# Substitutions in a nanobody against a DUF465 domain-containing protein

The target was a DUF465 domain-containing protein from Thermodesulfobacteriota.

Target sequence: MEPRDEAIAKILVKESEEFRREMEAHQRYERILEELNRRPHLTPEEEMERKKIQKLKLAGKDRMARMILAYRKAHPEVGS

Starting nanobody, numbered sequentially along the chain: QVQLQESGGGLVQAGGSLRLSCAASGSISRMAFMGWYRQAPGKQREFVAISGGVTTDYAGSVKGRFTISRDNAKNTVYLQMNSLEPEDTAVYYCNVEDNGVDYWGQGTQVTVSA

A model of the two together, with the target as the first chain:
């Protein structure tokens, strides 16, 4: 993550309930994926759930990136 | 379309146990995520536990003390809460995420006295 985006993310964690929820969800998805990836063999249901979680994680990351961009546009002095 | 009914909240002394239940009315997929969140007075709603079809995850503050489980035949998720402490006092909310749609229950009060 770029330093400017990291600074904005720290601000959003403090100021935005929505961003905190997205960050918590992202961390949760990462933990679940790590657990699935430790399993030596995945069943078809486990493979499908891994794919669902990967998609949810990506979508949440995109939403957070958009929030960071929107904040930067509204506060050009931050993280420059 | 999906409605959630929590039950099992109440007053308990520290060190005690409670079991929360949340029954979903309507049809939900086996791949749905069912979980629990909580909100203490003056605080933001926080994640507690979640169950997918084949996975679970817990907040660090409850890991080892709380256990989430599901009965898919009853469309019901449970939260077994052991070793309760006053800091666990909150309104507990059931959540279901199914095909990108979030459903929330009305909440059940859990109060843990010293």
């Amino acid at each position: 993550m770029e330093p400017r985006d990291e600074a904005i993310a720290k601000i959003l964690v403090k100021e935005s309930e929505e961003f905190r929820r997205e960050m918590e969800a992202h961390q949760r998805y990462e933990r679940i994926l790590e657990e699935l990836n430790r399993r030596p063999h995945l069943t078809p249901e486990e493979e499908m759930e891994r794919k669902k979680i990967q998609k949810l994680k990506l979508a949440g990351k995109d939403r957070m990136a958009r929030m960071i961009l929107a904040y930067r546009k509204a506060h050009p002095e931050v993280g420059s | 379309q999906v409605q959630l009914q929590e039950s099992g909240g109440g007053l308990v002394q520290a060190g005690g146990s409670l079991r929360l239940s949340c029954a979903a009315s309507g049809s939900i997929s086996r791949m749905a995520f069912m979980g629990w969140y909580r909100q203490a007075p003056g605080k933001q709603r926080e994640f507690v536990a979640i169950s997918g079809g084949v996975t679970t995850d817990y907040a660090g503050s409850v890991k080892g003390r709380f256990t989430i489980s599901r009965d898919n035949a009853k469309n019901t998720v449970y939260l077994q809460m052991n070793s309760l402490e006053p800091e666990d006092t909150a309104v507990y909310y059931c959540n279901v995420e199914d095909n990108g749609v979030d459903y929330w229950g009305q909440g059940t009060q859990v109060t843990v006295s010293a």

All structures and outcomes here came from computed predictions, and no affinity was measured.

## Round 1: A32V and D57L

As a variant of the starting design, A32V with D57L was predicted to be a much weaker binder. The nanobody's CDR1 Ala32 had only grazed target Lys52, while its CDR2 Asp57 lay against target Arg28 and Ile32 and formed a salt bridge with Arg31. Leucine cannot pair charges, a plausible cost, but the variant had no reliable placement to inspect. The start remained the running best.

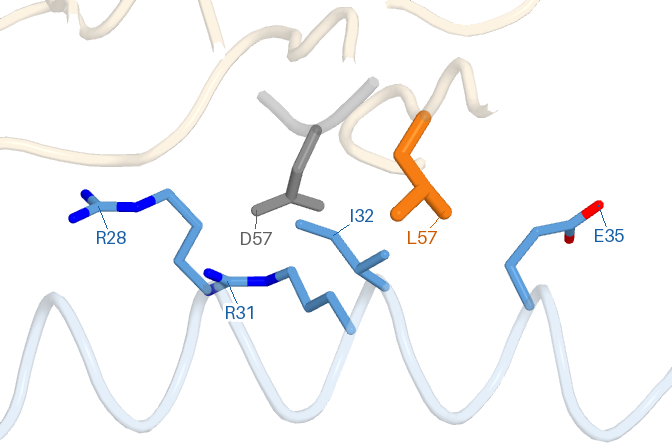
D57L near target Arg28, Arg31 and Ile32, with the old side chain gray, the new one orange and target residues blue. In every panel, a dashed line is a polar contact in that particular model; only those that persist from model to model count as bonds in the text.

## Round 2: T55H

For the T55H variant, the predicted strength of binding shrank. Thr55, in CDR2, had touched target Ile32, Leu36 and Glu49, hydrogen bonding to Glu49 through both backbone and side chain. With histidine, the nanobody's position was uncertain, so contacts could not explain the decline. Threonine stayed.

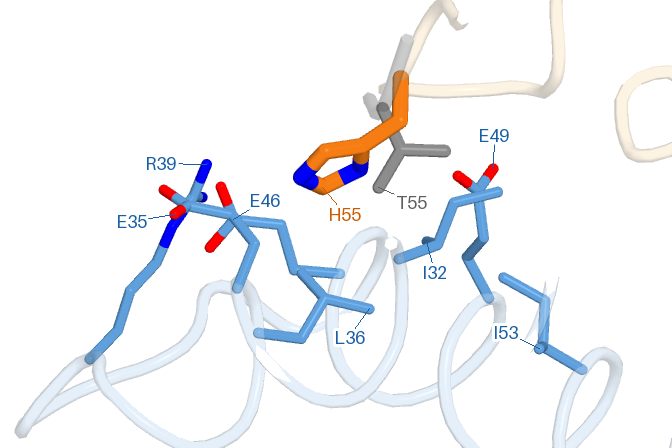
T55H near target Ile32, Glu35, Leu36 and Glu49.

## Round 3: G52N

Computed against the running best, G52N was strongly negative for binding. CDR2 Gly52 had barely reached target Glu49. Asparagine added a polar group and restricted the backbone, but with no dependable model of the complex, the cause remained open. It was dropped.

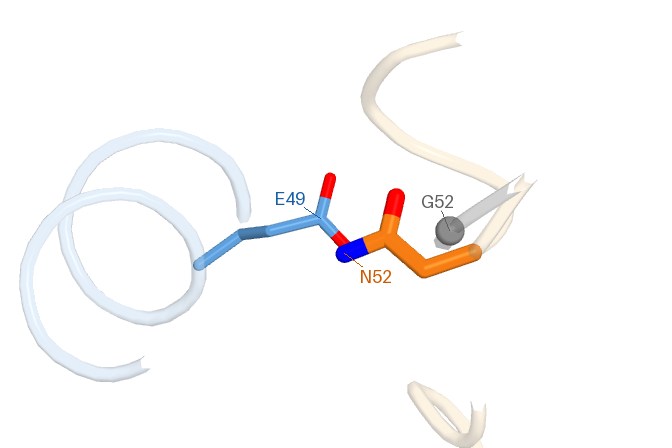
G52N overlaid on the earlier design's pose, beside target Glu49.

## Round 4: T55E

The T55E variant was predicted to be a far weaker binder than the running best. It had no trustworthy binding geometry. Because Thr55 had hydrogen bonded to target Glu49, a glutamate here probably brought two negative charges together. Threonine was again retained.

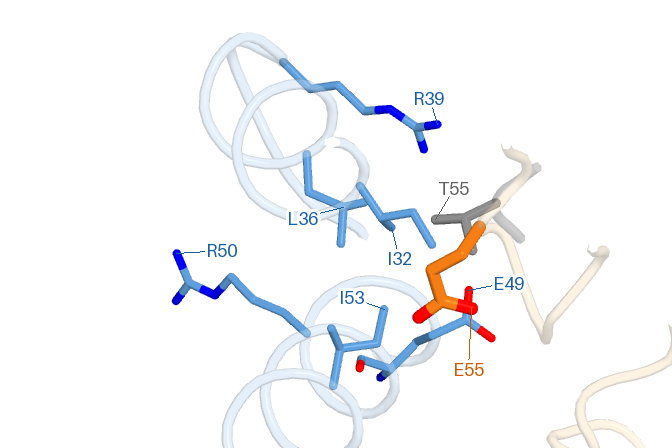
T55E overlaid on the earlier design's pose, near target Ile32, Leu36 and Glu49.

## Round 5: G52P and T55Y

With G52P and T55Y, modelled binding strength fell sharply. Proline constrains a backbone that glycine leaves flexible, and tyrosine needs much more room than threonine did beside target Ile32, Leu36 and Glu49. Either could have disturbed CDR2, but the complex was too uncertain to tell. Neither was kept.

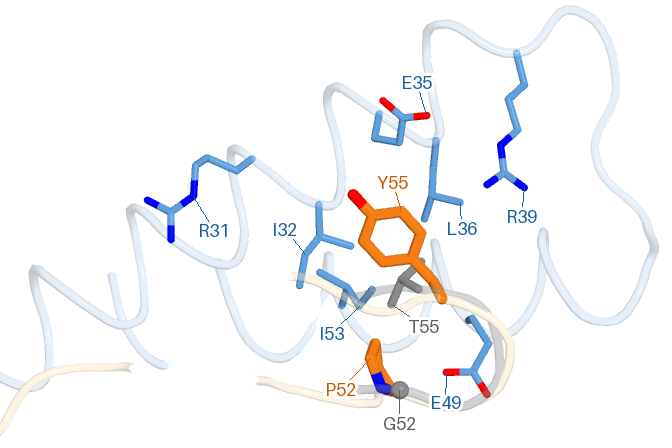
T55Y and G52P near target Ile32, Leu36, Glu49 and Ile53.

## Round 6: G52V and G53N

The computed outcome of G52V with G53N was strongly negative for binding. The nanobody's Gly53 had made a backbone hydrogen bond to target Glu49. Replacing adjacent glycines may have reshaped the loop, though no credible arrangement emerged to show this. The start was still the running best.

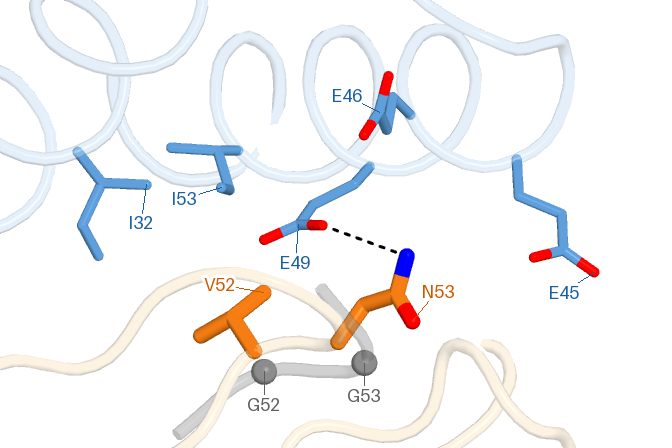
G52V and G53N near target Glu45, Glu49 and Ile53.

## Round 7: G53I and E97A

As a variant of the running best, G53I with E97A was a stronger binder in the prediction. The nanobody's new Ile53 preserved the backbone bond to target Glu49, while CDR3 Ala97 gave up the glutamate's salt bridge with target Lys52. CDR1 Met31 now rested against that lysine, and framework Phe47 left target Glu24. These contacts did not readily explain the gain, and neither substitution could be credited alone. The pair became the running best.

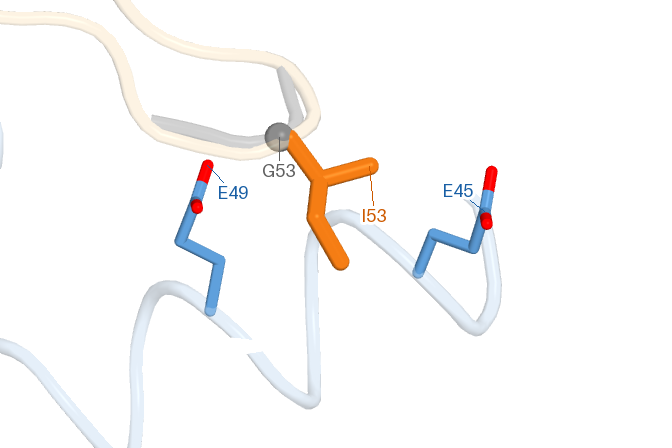
G53I beside target Glu45 and Glu49.

## Round 8: G52L

For the G52L variant, the predicted strength of binding grew. Where glycine had hardly touched, leucine nestled against target Glu49 and Ile53, and the nanobody shifted. Its Phe33 reached target Tyr29, Tyr37 met target Arg21, and Arg45 formed a salt bridge with target Glu17. Met31 and Thr55 lost packing against target Glu49, and Thr55 also left target Leu36.

Leucine probably filled a nonpolar gap. The earlier replacements here had been made without G53I and E97A, so both side-chain shape and surroundings may have mattered. G52L was carried forward.

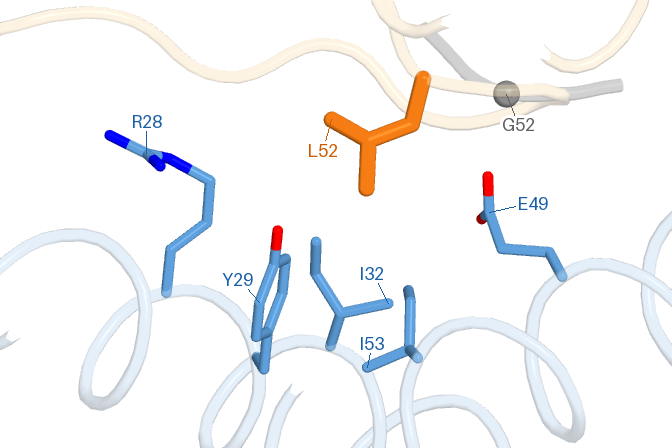
G52L among target Tyr29, Ile32, Glu49 and Ile53.

## Round 9: I50W and L52N

Computed against the running best, I50W with L52N was heavily unfavorable for binding. CDR2 Ile50 had leaned on target Arg28, and Leu52 on target Glu49 and Ile53. Tryptophan may have crowded the first site and asparagine been too polar for the second, but the variant could not be reliably positioned. Both were discarded.

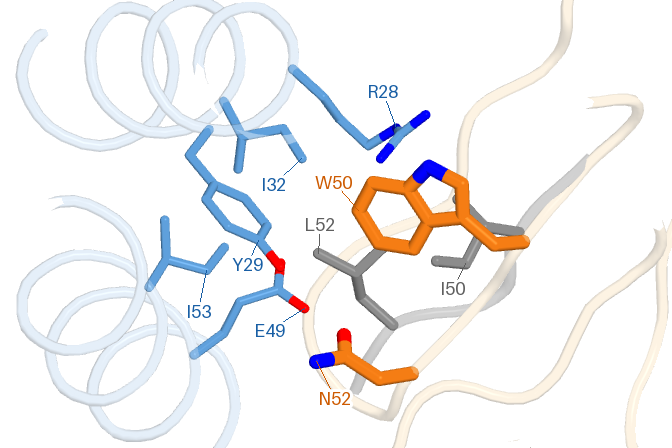
L52N and I50W overlaid on the earlier design's pose, near target Arg28, Glu49 and Ile53.

## Round 10: T55H and A97E

The variant with T55H and A97E was predicted to be a stronger binder than the running best. His55 kept threonine's contact with target Ile32 and its hydrogen bonds to Glu49, added packing against Leu36 and Glu49, and hydrogen bonded to Glu35. Restored Glu97 formed a salt bridge and a backbone hydrogen bond with target Lys52 and touched Leu56. Elsewhere, the nanobody's Gln44 and Arg45 made new contacts with target Glu17, and its Ile53 reached target Glu45.

Histidine had scored worse in round 2, so the remodelled loop may have been needed to accommodate it, although Glu97 could also explain the gain. This became the running best.

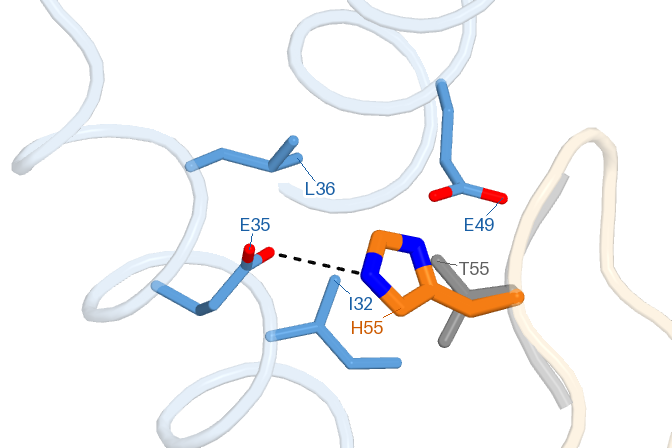
T55H among target Ile32, Glu35, Leu36 and Glu49.

## Round 11: I53L and H55T

With I53L and H55T, the expected strength of binding declined. The nanobody's Leu53 still touched target Met48 and Glu49 but missed Glu45, and Thr55 reached neither target Glu35 nor Leu36. Packing of nanobody Arg45 with target Glu17 and Ile50 with target Arg28 also disappeared. The thinner interface probably accounted for the decline, and the running best stood.

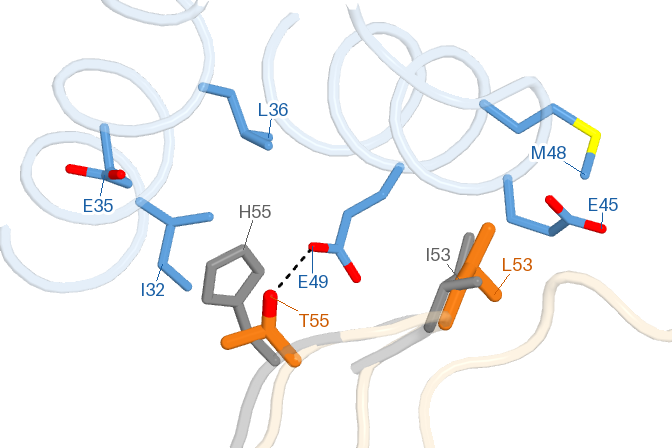
H55T and I53L near target Glu35, Leu36, Glu45 and Glu49.

## Round 12: A32D and F33E

The computed outcome of A32D with F33E was strongly negative for binding. CDR1 Phe33 had sat among target Tyr29, Lys52, Ile53 and Leu56, whereas glutamate only hydrogen bonded to Tyr29. The nanobody's Asp32 pressed closer to target Lys52 than alanine had, but Met31 lost its hold on that lysine and on target Met48. A charge probably suited the ring's largely hydrophobic site poorly. Neither substitution was kept.

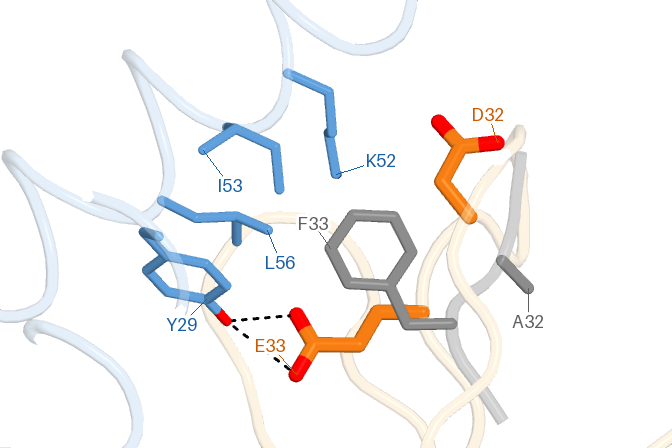
F33E and A32D near target Tyr29, Lys52, Ile53 and Leu56.

## Round 13: V54T

As a variant of the running best, V54T was predicted to be about equally effective as a binder. CDR2 Val54 had lain against target Glu45, Glu46 and Glu49. Similarly shaped threonine kept the backbone bond to Glu49 and traded packing against it for another hydrogen bond. The nanobody's Leu52 exchanged target Glu49 for Ile32, and its Ile53 lost target Glu45 and Met48. Gains and losses apparently balanced, and valine stayed.

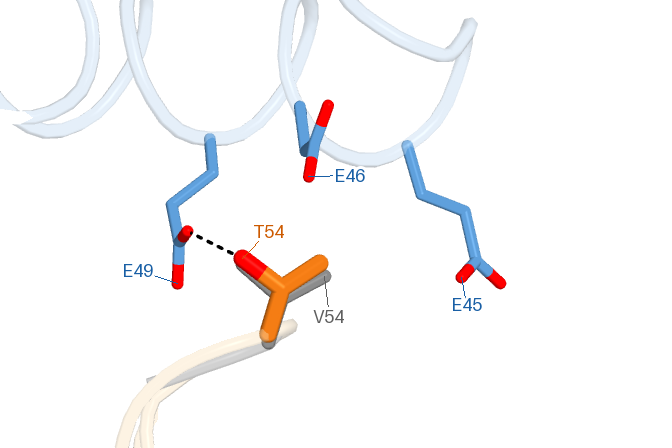
V54T beside target Glu45, Glu46 and Glu49.

## Round 14: F33A

For the F33A variant, predicted binding strength dropped steeply. Alanine lost target Tyr29 and Ile53 and only brushed Lys52 and Leu56. The nanobody's Met31 also lost its backbone bond to target Lys52, and a new salt bridge from nanobody Arg30 to target Glu45 did not compensate. This single substitution pointed to the ring as an anchor, and Phe33 was retained.

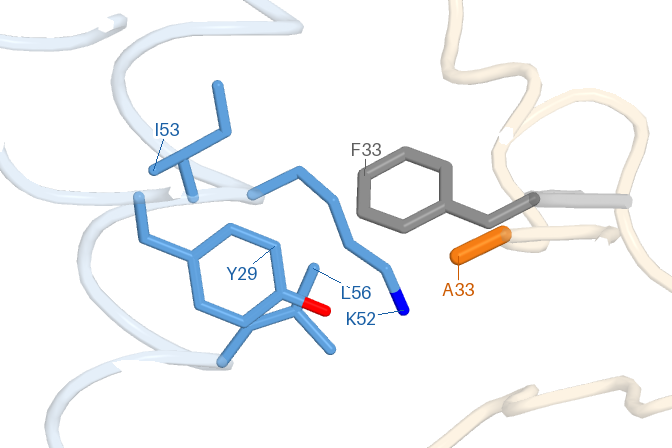
F33A facing target Tyr29, Lys52, Ile53 and Leu56.

## Round 15: H55S and E97Q

Computed against the running best, H55S with E97Q was roughly flat for binding. Ser55 still touched target Ile32 and hydrogen bonded to Glu49, but lost Glu35 and Leu36. Gln97 gave up target Lys52 and Leu56. A new hydrogen bond from nanobody Tyr37 to target Arg21, and contact between Leu52 and target Ile32, may have offset this. Neither histidine nor the Glu97 salt bridge appeared indispensable, though the running best was unchanged.

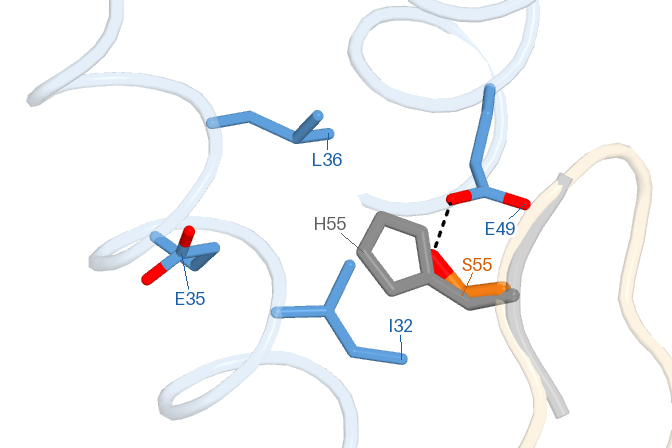
H55S near target Ile32, Glu35, Leu36 and Glu49.

## Round 16: V54G and D98G

The variant with V54G and D98G was predicted to be a much weaker binder. Gly54 kept the backbone bond to target Glu49 but lost valine's packing along Glu45, Glu46 and Glu49, and neighboring His55 lost its own backbone bond to Glu49. CDR3 Asp98 had only skimmed target Lys52, and glycine made no lasting contact. Lost packing or looser loops could have been responsible. Both were set aside.

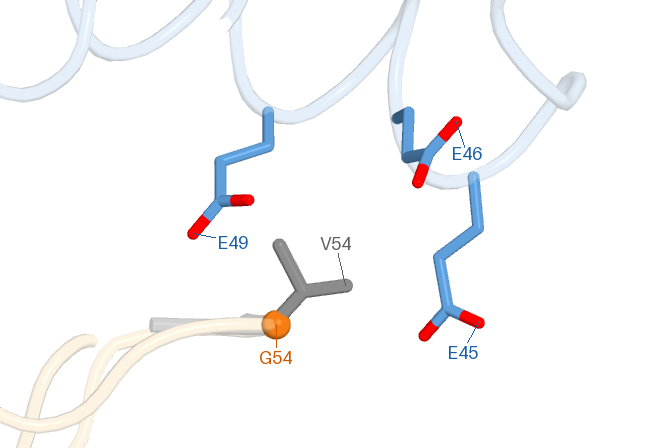
V54G beside target Glu45, Glu46 and Glu49.

## Round 17: L52N and D57W

With L52N and D57W, modelled binding strength shrank greatly. Leu52 had rested against target Glu49, and Asp57 had formed salt bridges with target Arg28 and Arg31, which tryptophan cannot make. No convincing placement emerged, and since asparagine at position 52 had already fared badly, the loss could not be pinned on tryptophan. The running best held.

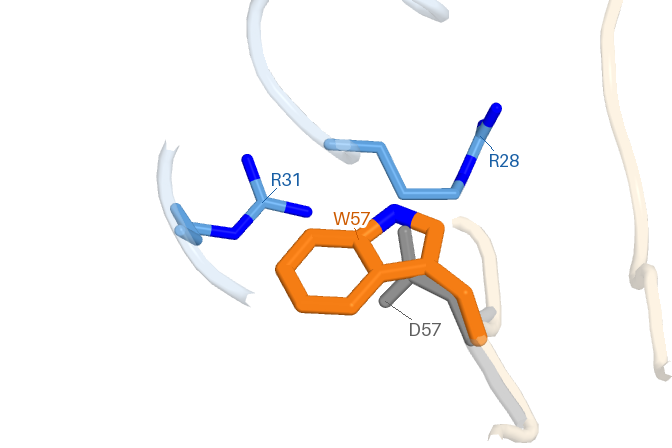
D57W overlaid on the earlier design's pose, near target Arg28 and Arg31.

## Round 18: L52W

The computed outcome of L52W was strongly negative for binding. Tryptophan reached beyond target Glu49 to Arg28, Ile32 and Ile53. However, nanobody Phe33, Tyr37 and Gln44 lost packing against target Tyr29, Arg21 and Arg20, respectively. The large ring probably wedged the surfaces apart, gaining local contact at the expense of overall fit. Leucine stayed.

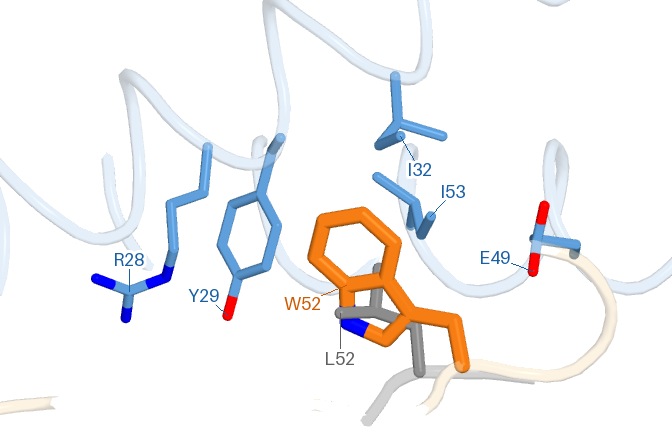
L52W among target Arg28, Ile32, Glu49 and Ile53.

## What this target wants from a binder

The overall best came from round 10 and differed from the start by G52L, G53I and T55H. It was predicted to bind far better, with a confidently modelled interface.

Final sequence: QVQLQESGGGLVQAGGSLRLSCAASGSISRMAFMGWYRQAPGKQREFVAISLIVHTDYAGSVKGRFTISRDNAKNTVYLQMNSLEPEDTAVYYCNVEDNGVDYWGQGTQVTVSA

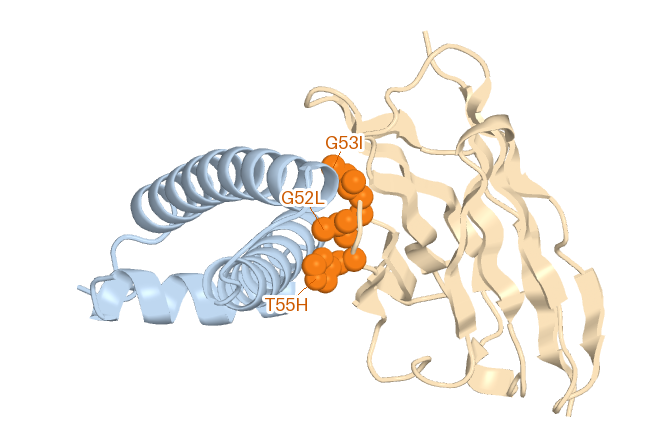
The whole final complex, with the target pale blue, the nanobody pale orange and side chains that differ from the start as orange spheres.

The predictions favored a CDR2 fitted around the target's helical Glu49, with backbone hydrogen bonds from nanobody positions 53 to 55. They favored leucine at 52, isoleucine at 53, and valine or threonine at 54. Position 55 accepted histidine in the remodelled loop, or serine alongside E97Q.

In CDR1, the clearest preference was for the Phe33 ring against target Tyr29, Lys52, Ile53 and Leu56. Nanobody Asp57 complemented target Arg28 and Arg31, although it was never replaced alone, while Glu97's pairing with target Lys52 seemed more negotiable. Framework Tyr37, Gln44, Arg45, Phe47 and Trp104 extended the interface over target Glu17, Arg20, Arg21 and Arg28, but went untested.

The predictions argued against removing the ring at nanobody position 33, placing asparagine or tryptophan at 52, or putting a negative charge at 55. They rewarded side chains that filled space while letting the rest of the interface stay in contact.